# Side-chain substitutions in a minibinder for a bacterial 4Fe-4S protein

Target, a bacterial 4Fe-4S dicluster domain-containing protein (possibly a single domain of it): MRKVLIAKYMSRCMGCMSCMFACARRVRKSLSVAKSAIRIKTKGGYSSGNMVADHCLGCEEPPCIPFCPEGALVKRKNGGIILKPDLCNGCKKCIEGCPVRAIFWDEEKKLPIFCIHCGNCVEFCPHKCLEIGEI

Starting design, a 92-residue minibinder: QHVFESKSFEEAKERLKRLGGKHFEIVLKVLDNMERLFLIYDDDFKNKKYEISLHFYYEEDGRKMYAEIYFKFKKDKDNKIEHLYIKIKIYN

Predicted structure:
Amino acid sequence: MRKVLIAKYMSRCMGCMSCMFACARRVRKSLSVAKSAIRIKTKGGYSSGNMVADHCLGCEEPPCIPFCPEGALVKRKNGGIILKPDLCNGCKKCIEGCPVRAIFWDEEKKLPIFCIHCGNCVEFCPHKCLEIGEI
Amino acid sequence: QHVFESKSFEEAKERLKRLGGKHFEIVLKVLDNMERLFLIYDDDFKNKKYEISLHFYYEEDGRKMYAEIYFKFKKDKDNKIEHLYIKIKIYN
């Protein structure tokens, strides 16, 4: 049983970025969207109704883990991954190991950024696009 | 097009309410969210000056609107906001 972030109603999204600011604020005490583990984007000039949320899916068997040569990524009990930052050597290989490209990079700390399914972003979406779901 | 500046969240919200009431409900909610987010945690106290821009679309009564919101402020060691400047531009 996994408890993970689900971007279930993204057709409601208008691109206000509140979720990204909420995420960056909680996980890095930052107001930079570059520190967010959830990224909202449109490809090719989509209308505001065609937003996509890139975030870690909370895989039961995370394919990104074997890409880390230092063992810095371990399974999270409720799905997904946890970082051991003291083991990270900054190689960025984990980014290539995510099939949905939802591992981002903290250029200041030289560490990966990915969703830990805390749910903070859900509470700041004015259109209720996101939820924490059990799957 | 509506363009205005404010030195407080309260003033910015009141101006939006006067301009169109519920036509700006989404912008009002975003302002409330940002006010809370600026204060919800203490900062890592390096470079506590902030400049933040938001750009987004929204729909109101079948009209597609575009909003730009700019914030500039400082935070002190007690997590209080100082020198707040808000600029809002709304287009249809």

The target site combines helical residues, including Ser18, Phe21, Ala22, Arg25 and Phe124, with loop residues such as Met14, Cys16, Lys29, Leu31, Tyr46 and Pro126. The binder meets it mainly through helix 2, strand 2 and the loop between them.

All structures and binding changes here come from computation, not experiment. Each candidate alters the working design, the best binder so far, and is compared with it.

## S53Y/L54Q

With S53Y/L54Q, the binder is predicted to bind better. On strand 2, Leu54 only rests against the target's Phe21. Gln54 keeps that contact and adds hydrogen bonds to the target's Ser18 and Cys16 backbone, so its amide plausibly satisfies polar groups that leucine cannot.

The binder's Tyr53 grazes target Met17 and Phe21, where serine had no lasting contact, and its Phe73 now reaches target Leu31. Neither substitution is tested alone, and both enter the working design.

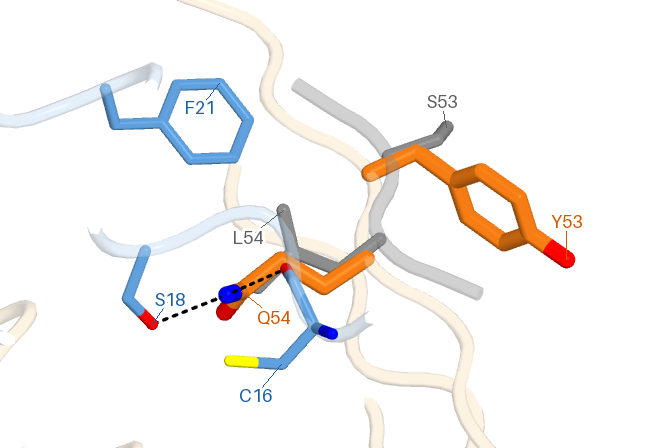
S53Y/L54Q near target Cys16, Ser18 and Phe21, with old side chains in gray, new ones in orange and target residues in blue. Only one of the repeated predictions is pictured each time, with dashes for its possible hydrogen bonds; a bond that most other predictions lack is treated as absent in the text.

## F56Y/K75N

F56Y/K75N weakens the modelled interaction. On strand 2, Tyr56 keeps phenylalanine's contacts with target Met14 and Cys16 and adds Gly15. On strand 3, Asn75 removes a positive charge near target Arg25.

Both sound helpful, but the binder's loop contacts shift. It gains contacts with target Lys29, while its Asp43 loses a salt bridge to Arg25 and its Tyr41 leaves target Arg26. Those losses may outweigh the gains, and the pair is dropped.

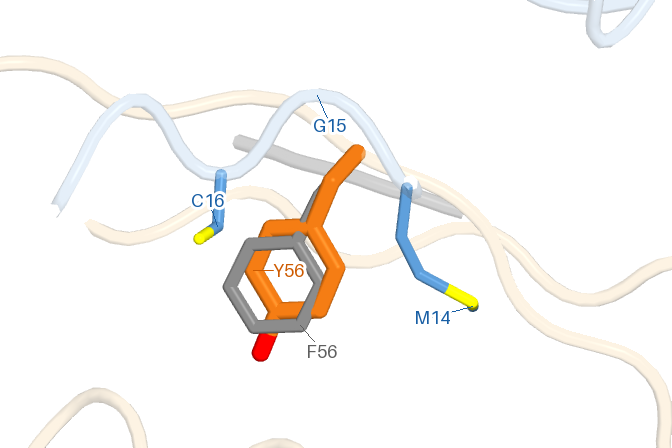
F56Y beside target Met14, Gly15 and Cys16.

## I26H/R36W

The I26H/R36W variant is expected to bind far less tightly. On helix 2, Ile26 sits against target Met14 and His127, and Arg36 against target Phe124. Histidine makes the first contact more polar, while tryptophan puts a rigid ring in place of a flexible chain. The variant cannot be placed reliably on the target, so these are only possible causes. The working design stands.

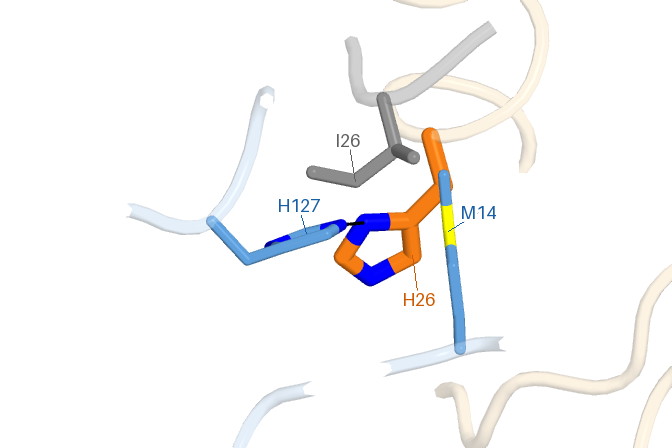
I26H beside target Met14 and His127.

## K29I/D43Q

The K29I/D43Q variant loses much of its predicted affinity and is set aside. The binder's Lys29, on helix 2, lies against target Pro126, and its loop residue Asp43 pairs with target Arg25. Isoleucine has less reach than lysine, and neutral glutamine cannot form a salt bridge. Either could matter, but no dependable model of the complex emerges.

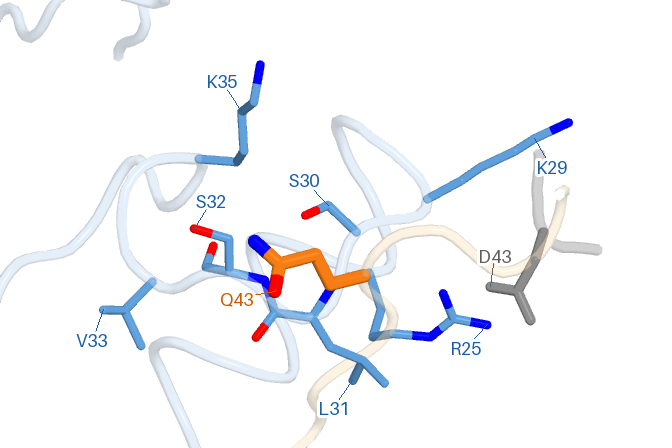
D43Q overlaid on the earlier design's pose, near target Arg25, Lys29 and Leu31.

## I26V/F38K

I26V/F38K falls far below the working design in predicted binding and is discarded. Valine shortens the side chain facing target Met14 and His127. Lysine puts a charge where Phe38, on helix 2, covers target Leu31. The binding mode becomes uncertain, perhaps because two nonpolar contacts are disturbed together.

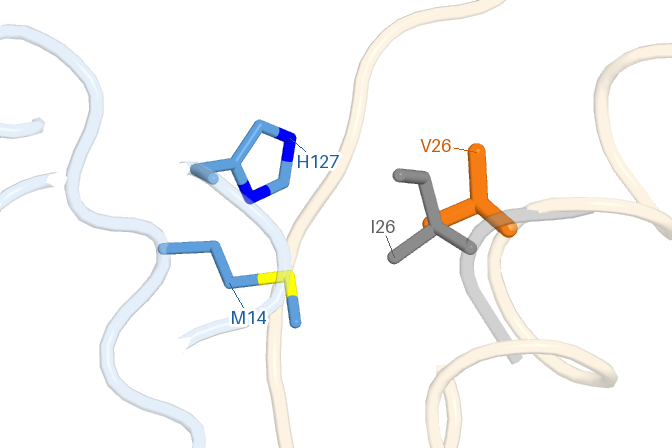
I26V beside target Met14 and His127.

## Y50V/Y57F

With Y50V/Y57F, the binder is computed to bind worse. Both sites are on strand 2. Tyr50 lies against target Leu31, which the smaller valine only brushes. Phe57 keeps tyrosine's contact with target Tyr46 and adds Ser47.

Elsewhere, the binder's Val30 gains target Pro126, its Asp42 takes over the Arg25 salt bridge from Asp43, and its Tyr41 loses contact with target Arg25 and Arg26. Thinner coverage of Leu31 is a plausible cost. The pair is not kept.

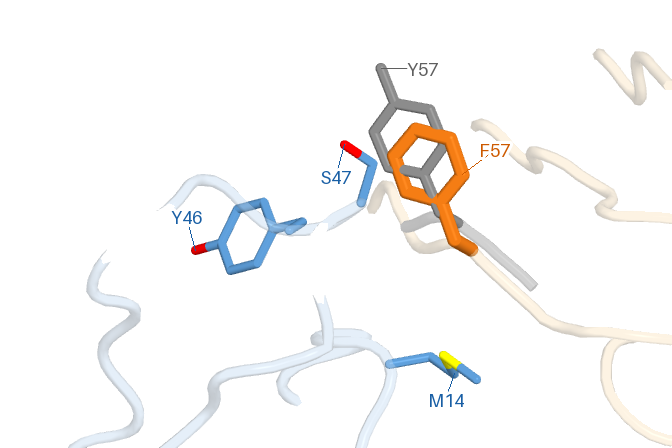
Y57F with target Met14, Tyr46 and Ser47.

## K29L/L37I/F73Y

K29L/L37I/F73Y makes the predicted interaction much weaker and is left behind. The binder's Leu37, on helix 2, touches target Phe21, Ala22 and Phe124, and its backbone hydrogen-bonds to Arg25. Isoleucine branches closer to the backbone and may fit this niche poorly. Leu29 also removes a charge beside target Pro126, and Tyr73 adds a hydroxyl near target Leu31. Without a trustworthy bound structure, the causes remain open.

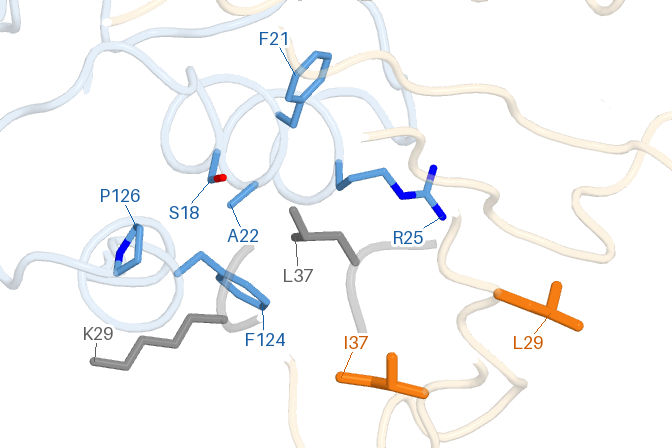
L37I and K29L overlaid on the earlier design's pose, near target Phe21, Ala22, Phe124 and Pro126.

## N33L/L37E/F56M

The N33L/L37E/F56M variant is expected to bind far more weakly, and the working design is unchanged. Asn33, on helix 2, hydrogen-bonds to the backbone of target Phe124, which a leucine side chain cannot do. Glu37 brings charge into a largely nonpolar niche, and Met56 removes the ring facing target Met14 and Cys16. Any of these could explain why the model finds no convincing placement.

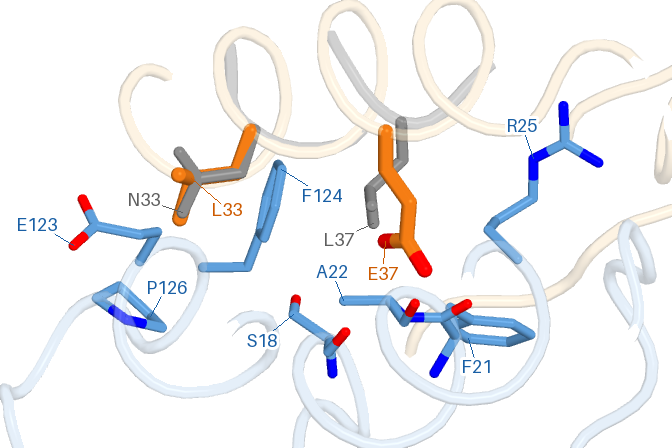
L37E and N33L overlaid on the earlier design's pose, near target Phe21, Ala22 and Phe124.

## I26L/D43I

The I26L/D43I variant suffers a large drop in computed affinity and is not adopted. Leucine preserves the size of the binder's Ile26 but changes its shape against target Met14 and His127. Ile43 cannot pair with target Arg25. The complex is too uncertain to show which matters more.

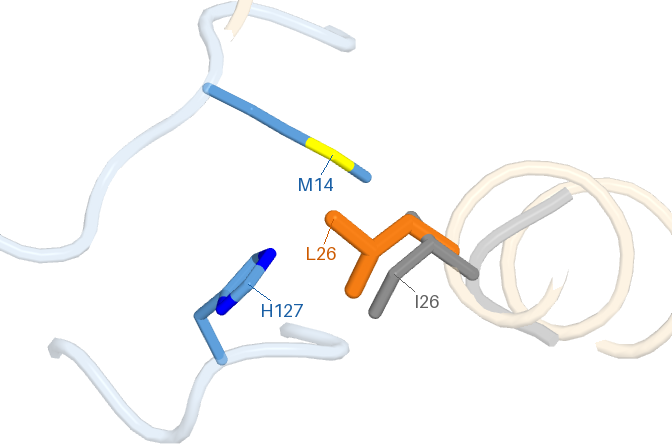
I26L beside target Met14 and His127.

## N33D/F73Y

N33D/F73Y greatly underperforms the working design in the predictions and is dropped. Aspartate resembles asparagine in shape but lacks its hydrogen-bond donor, which may be what the backbone of target Phe124 needs. Tyr73 again adds polarity near target Leu31. With no reliable structure, neither effect is confirmed.

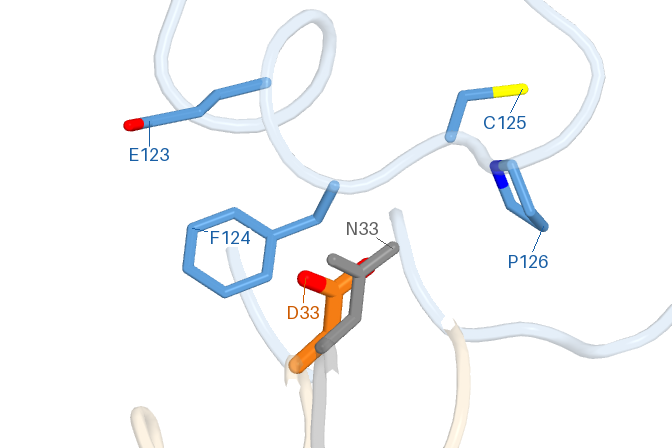
N33D beside target Glu123, Phe124, Cys125 and Pro126.

## D42M/Y50D

With D42M/Y50D, predicted binding is far worse, so neither is kept. The binder's loop residue Asp42 only skims target Lys29, though methionine removes a negative charge from a basic neighborhood. Asp50 replaces the ring on target Leu31 with a small charged group. The variant has no well-defined bound position, but the result fits Y50V in suggesting that Leu31 needs covering.

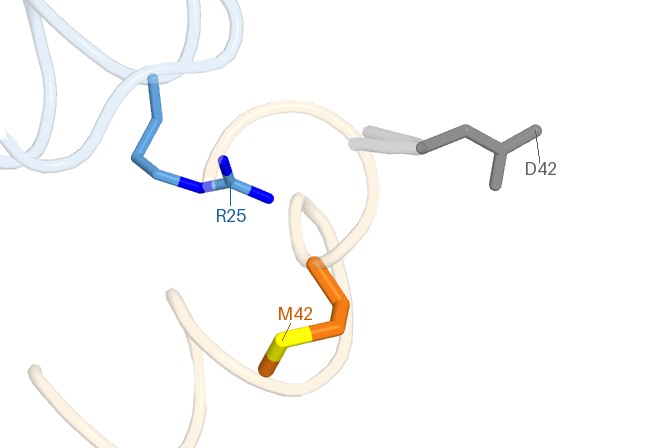
D42M overlaid on the earlier design's pose, near target Arg25.

## Q54W/Y57Q

Q54W/Y57Q sharply weakens the modelled interaction and is discarded. Bulky tryptophan is unlikely to reproduce the hydrogen bonds from the binder's Gln54 to target Cys16 and Ser18. Gln57 gives up the ring lying against target Tyr46. These are inferences from the old contacts, since the new arrangement is unresolved.

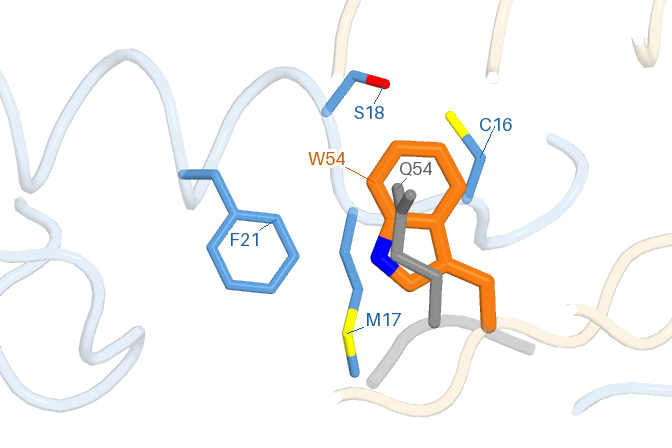
Q54W among target Cys16, Met17, Ser18 and Phe21.

## R36K/I52V/Y57F

The R36K/I52V/Y57F variant is expected to bind far more tightly. Lys36 retains arginine's contact with target Phe124, and Val52, on strand 2, retains isoleucine's contacts with target Phe21 and Leu31. Phe57 again reaches target Ser47 as well as Tyr46. The binder's Ile26 and Val30 both gain contact with target Pro126.

Slightly smaller side chains may let the surfaces settle together, although these modest changes do not fully explain so large a gain. Y57F also appeared in a weaker candidate, so it cannot simply take the credit. All three join the working design.

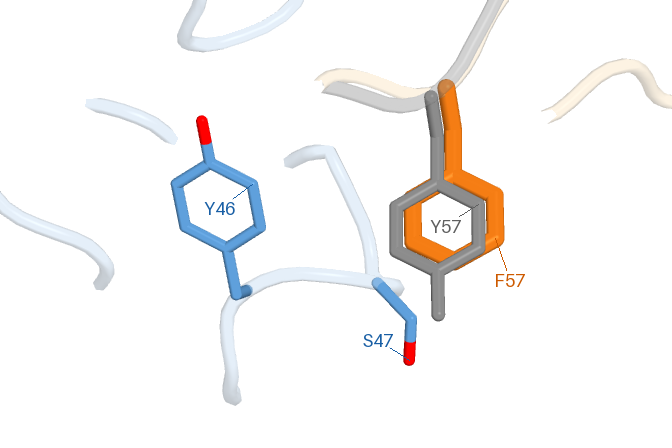
Y57F beside target Tyr46 and Ser47.

## D44I/M65Y

The D44I/M65Y variant gains predicted affinity. In the binder's loop, Asp44 makes only glancing contact with target Lys29, whereas Ile44 settles against it, presumably along the lysine's hydrocarbon stem. Position 65, on strand 3, has no persistent target contact before or after.

The binder's own Lys29 leaves target Pro126, and its Lys75 is no longer close to target Arg25, which may ease repulsion. The substitutions are not separated, and both carry forward.

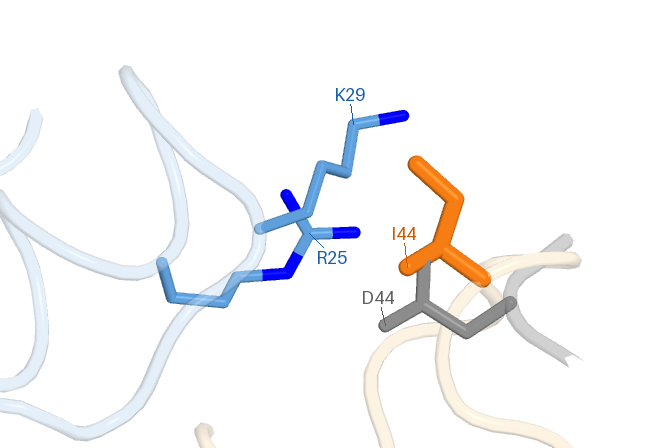
D44I near target Arg25 and Lys29.

## V30K/L37Y/F38H

V30K/L37Y/F38H trails the working design by a wide margin in computed binding and is not retained. The binder's Leu37 now touches target Phe21, Ala22, Arg25, Leu31 and Phe124, so tyrosine may be too large there. Lys30 and His38 add polarity against target Pro126 and Leu31, respectively. No credible complex is available to distinguish these effects.

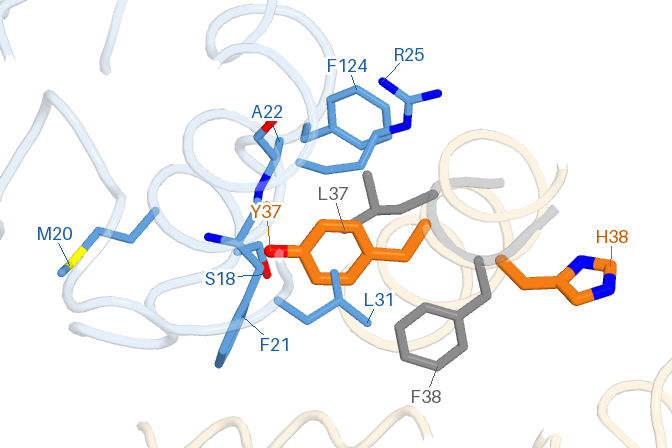
L37Y and F38H overlaid on the earlier design's pose, near target Phe21, Arg25, Leu31 and Phe124.

## L37A/F56N

With L37A/F56N, the binder is predicted to bind far worse. Alanine would leave a gap beside target Phe21 and Phe124, while asparagine would withdraw nonpolar surface from target Met14 and Cys16. The model again cannot settle on a placement, and the working design stays.

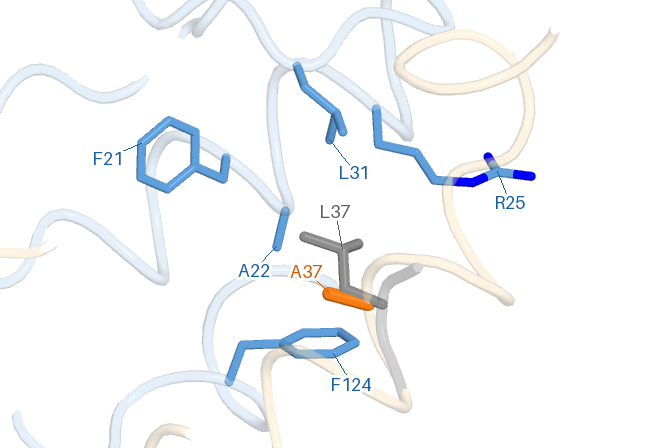
L37A overlaid on the earlier design's pose, among target Phe21, Ala22, Arg25, Leu31 and Phe124.

## What this target wants from a binder

The best design carries R36K/D44I/I52V/S53Y/L54Q/Y57F/M65Y. It has a confidently modelled interface and is predicted to bind far better than the start.

Its sequence: QHVFESKSFEEAKERLKRLGGKHFEIVLKVLDNMEKLFLIYDDIFKNKKYEVYQHFFYEEDGRKYYAEIYFKFKKDKDNKIEHLYIKIKIYN

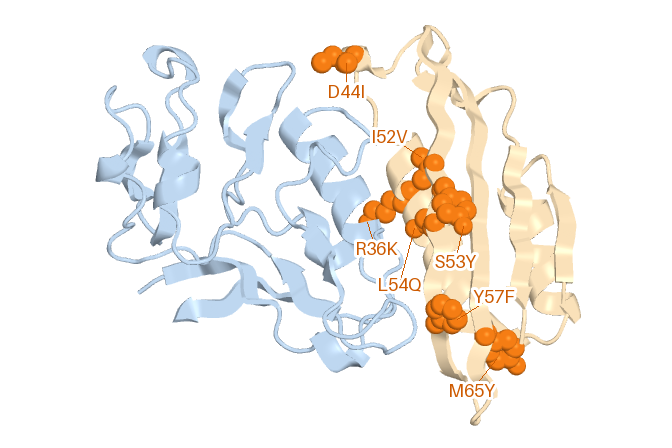
The final complex, with the target in pale blue, the binder in pale orange and side chains that differ from the start as orange spheres.

The predictions favor a close-fitting nonpolar center. The binder's Leu37, Met34 and Val52 meet target Phe21, while its Phe38, Tyr50 and Phe73 cover target Leu31. Around this center, binder Ile26 and Val30 meet target Pro126, and Lys36 lies against target Phe124. Aromatic rings suit binder position 56, against target Met14 and Cys16, and position 57, against target Tyr46 and Ser47.

Polar groups are favored where they have partners: binder Asn33 with the target's Phe124 backbone, and binder Gln54 with its Ser18 and Cys16 backbone. The binder's loop offers an acid to target Arg25, Asp42 in the final design, and a nonpolar Ile44 to target Lys29.

The predictions argue against adding charge to the nonpolar center, removing the amides at binder positions 33 and 54, or replacing Ile26, Leu37 or Phe56, even with similar residues. Because substitutions always came in groups, these cautions rest on patterns across candidates rather than on any isolated change.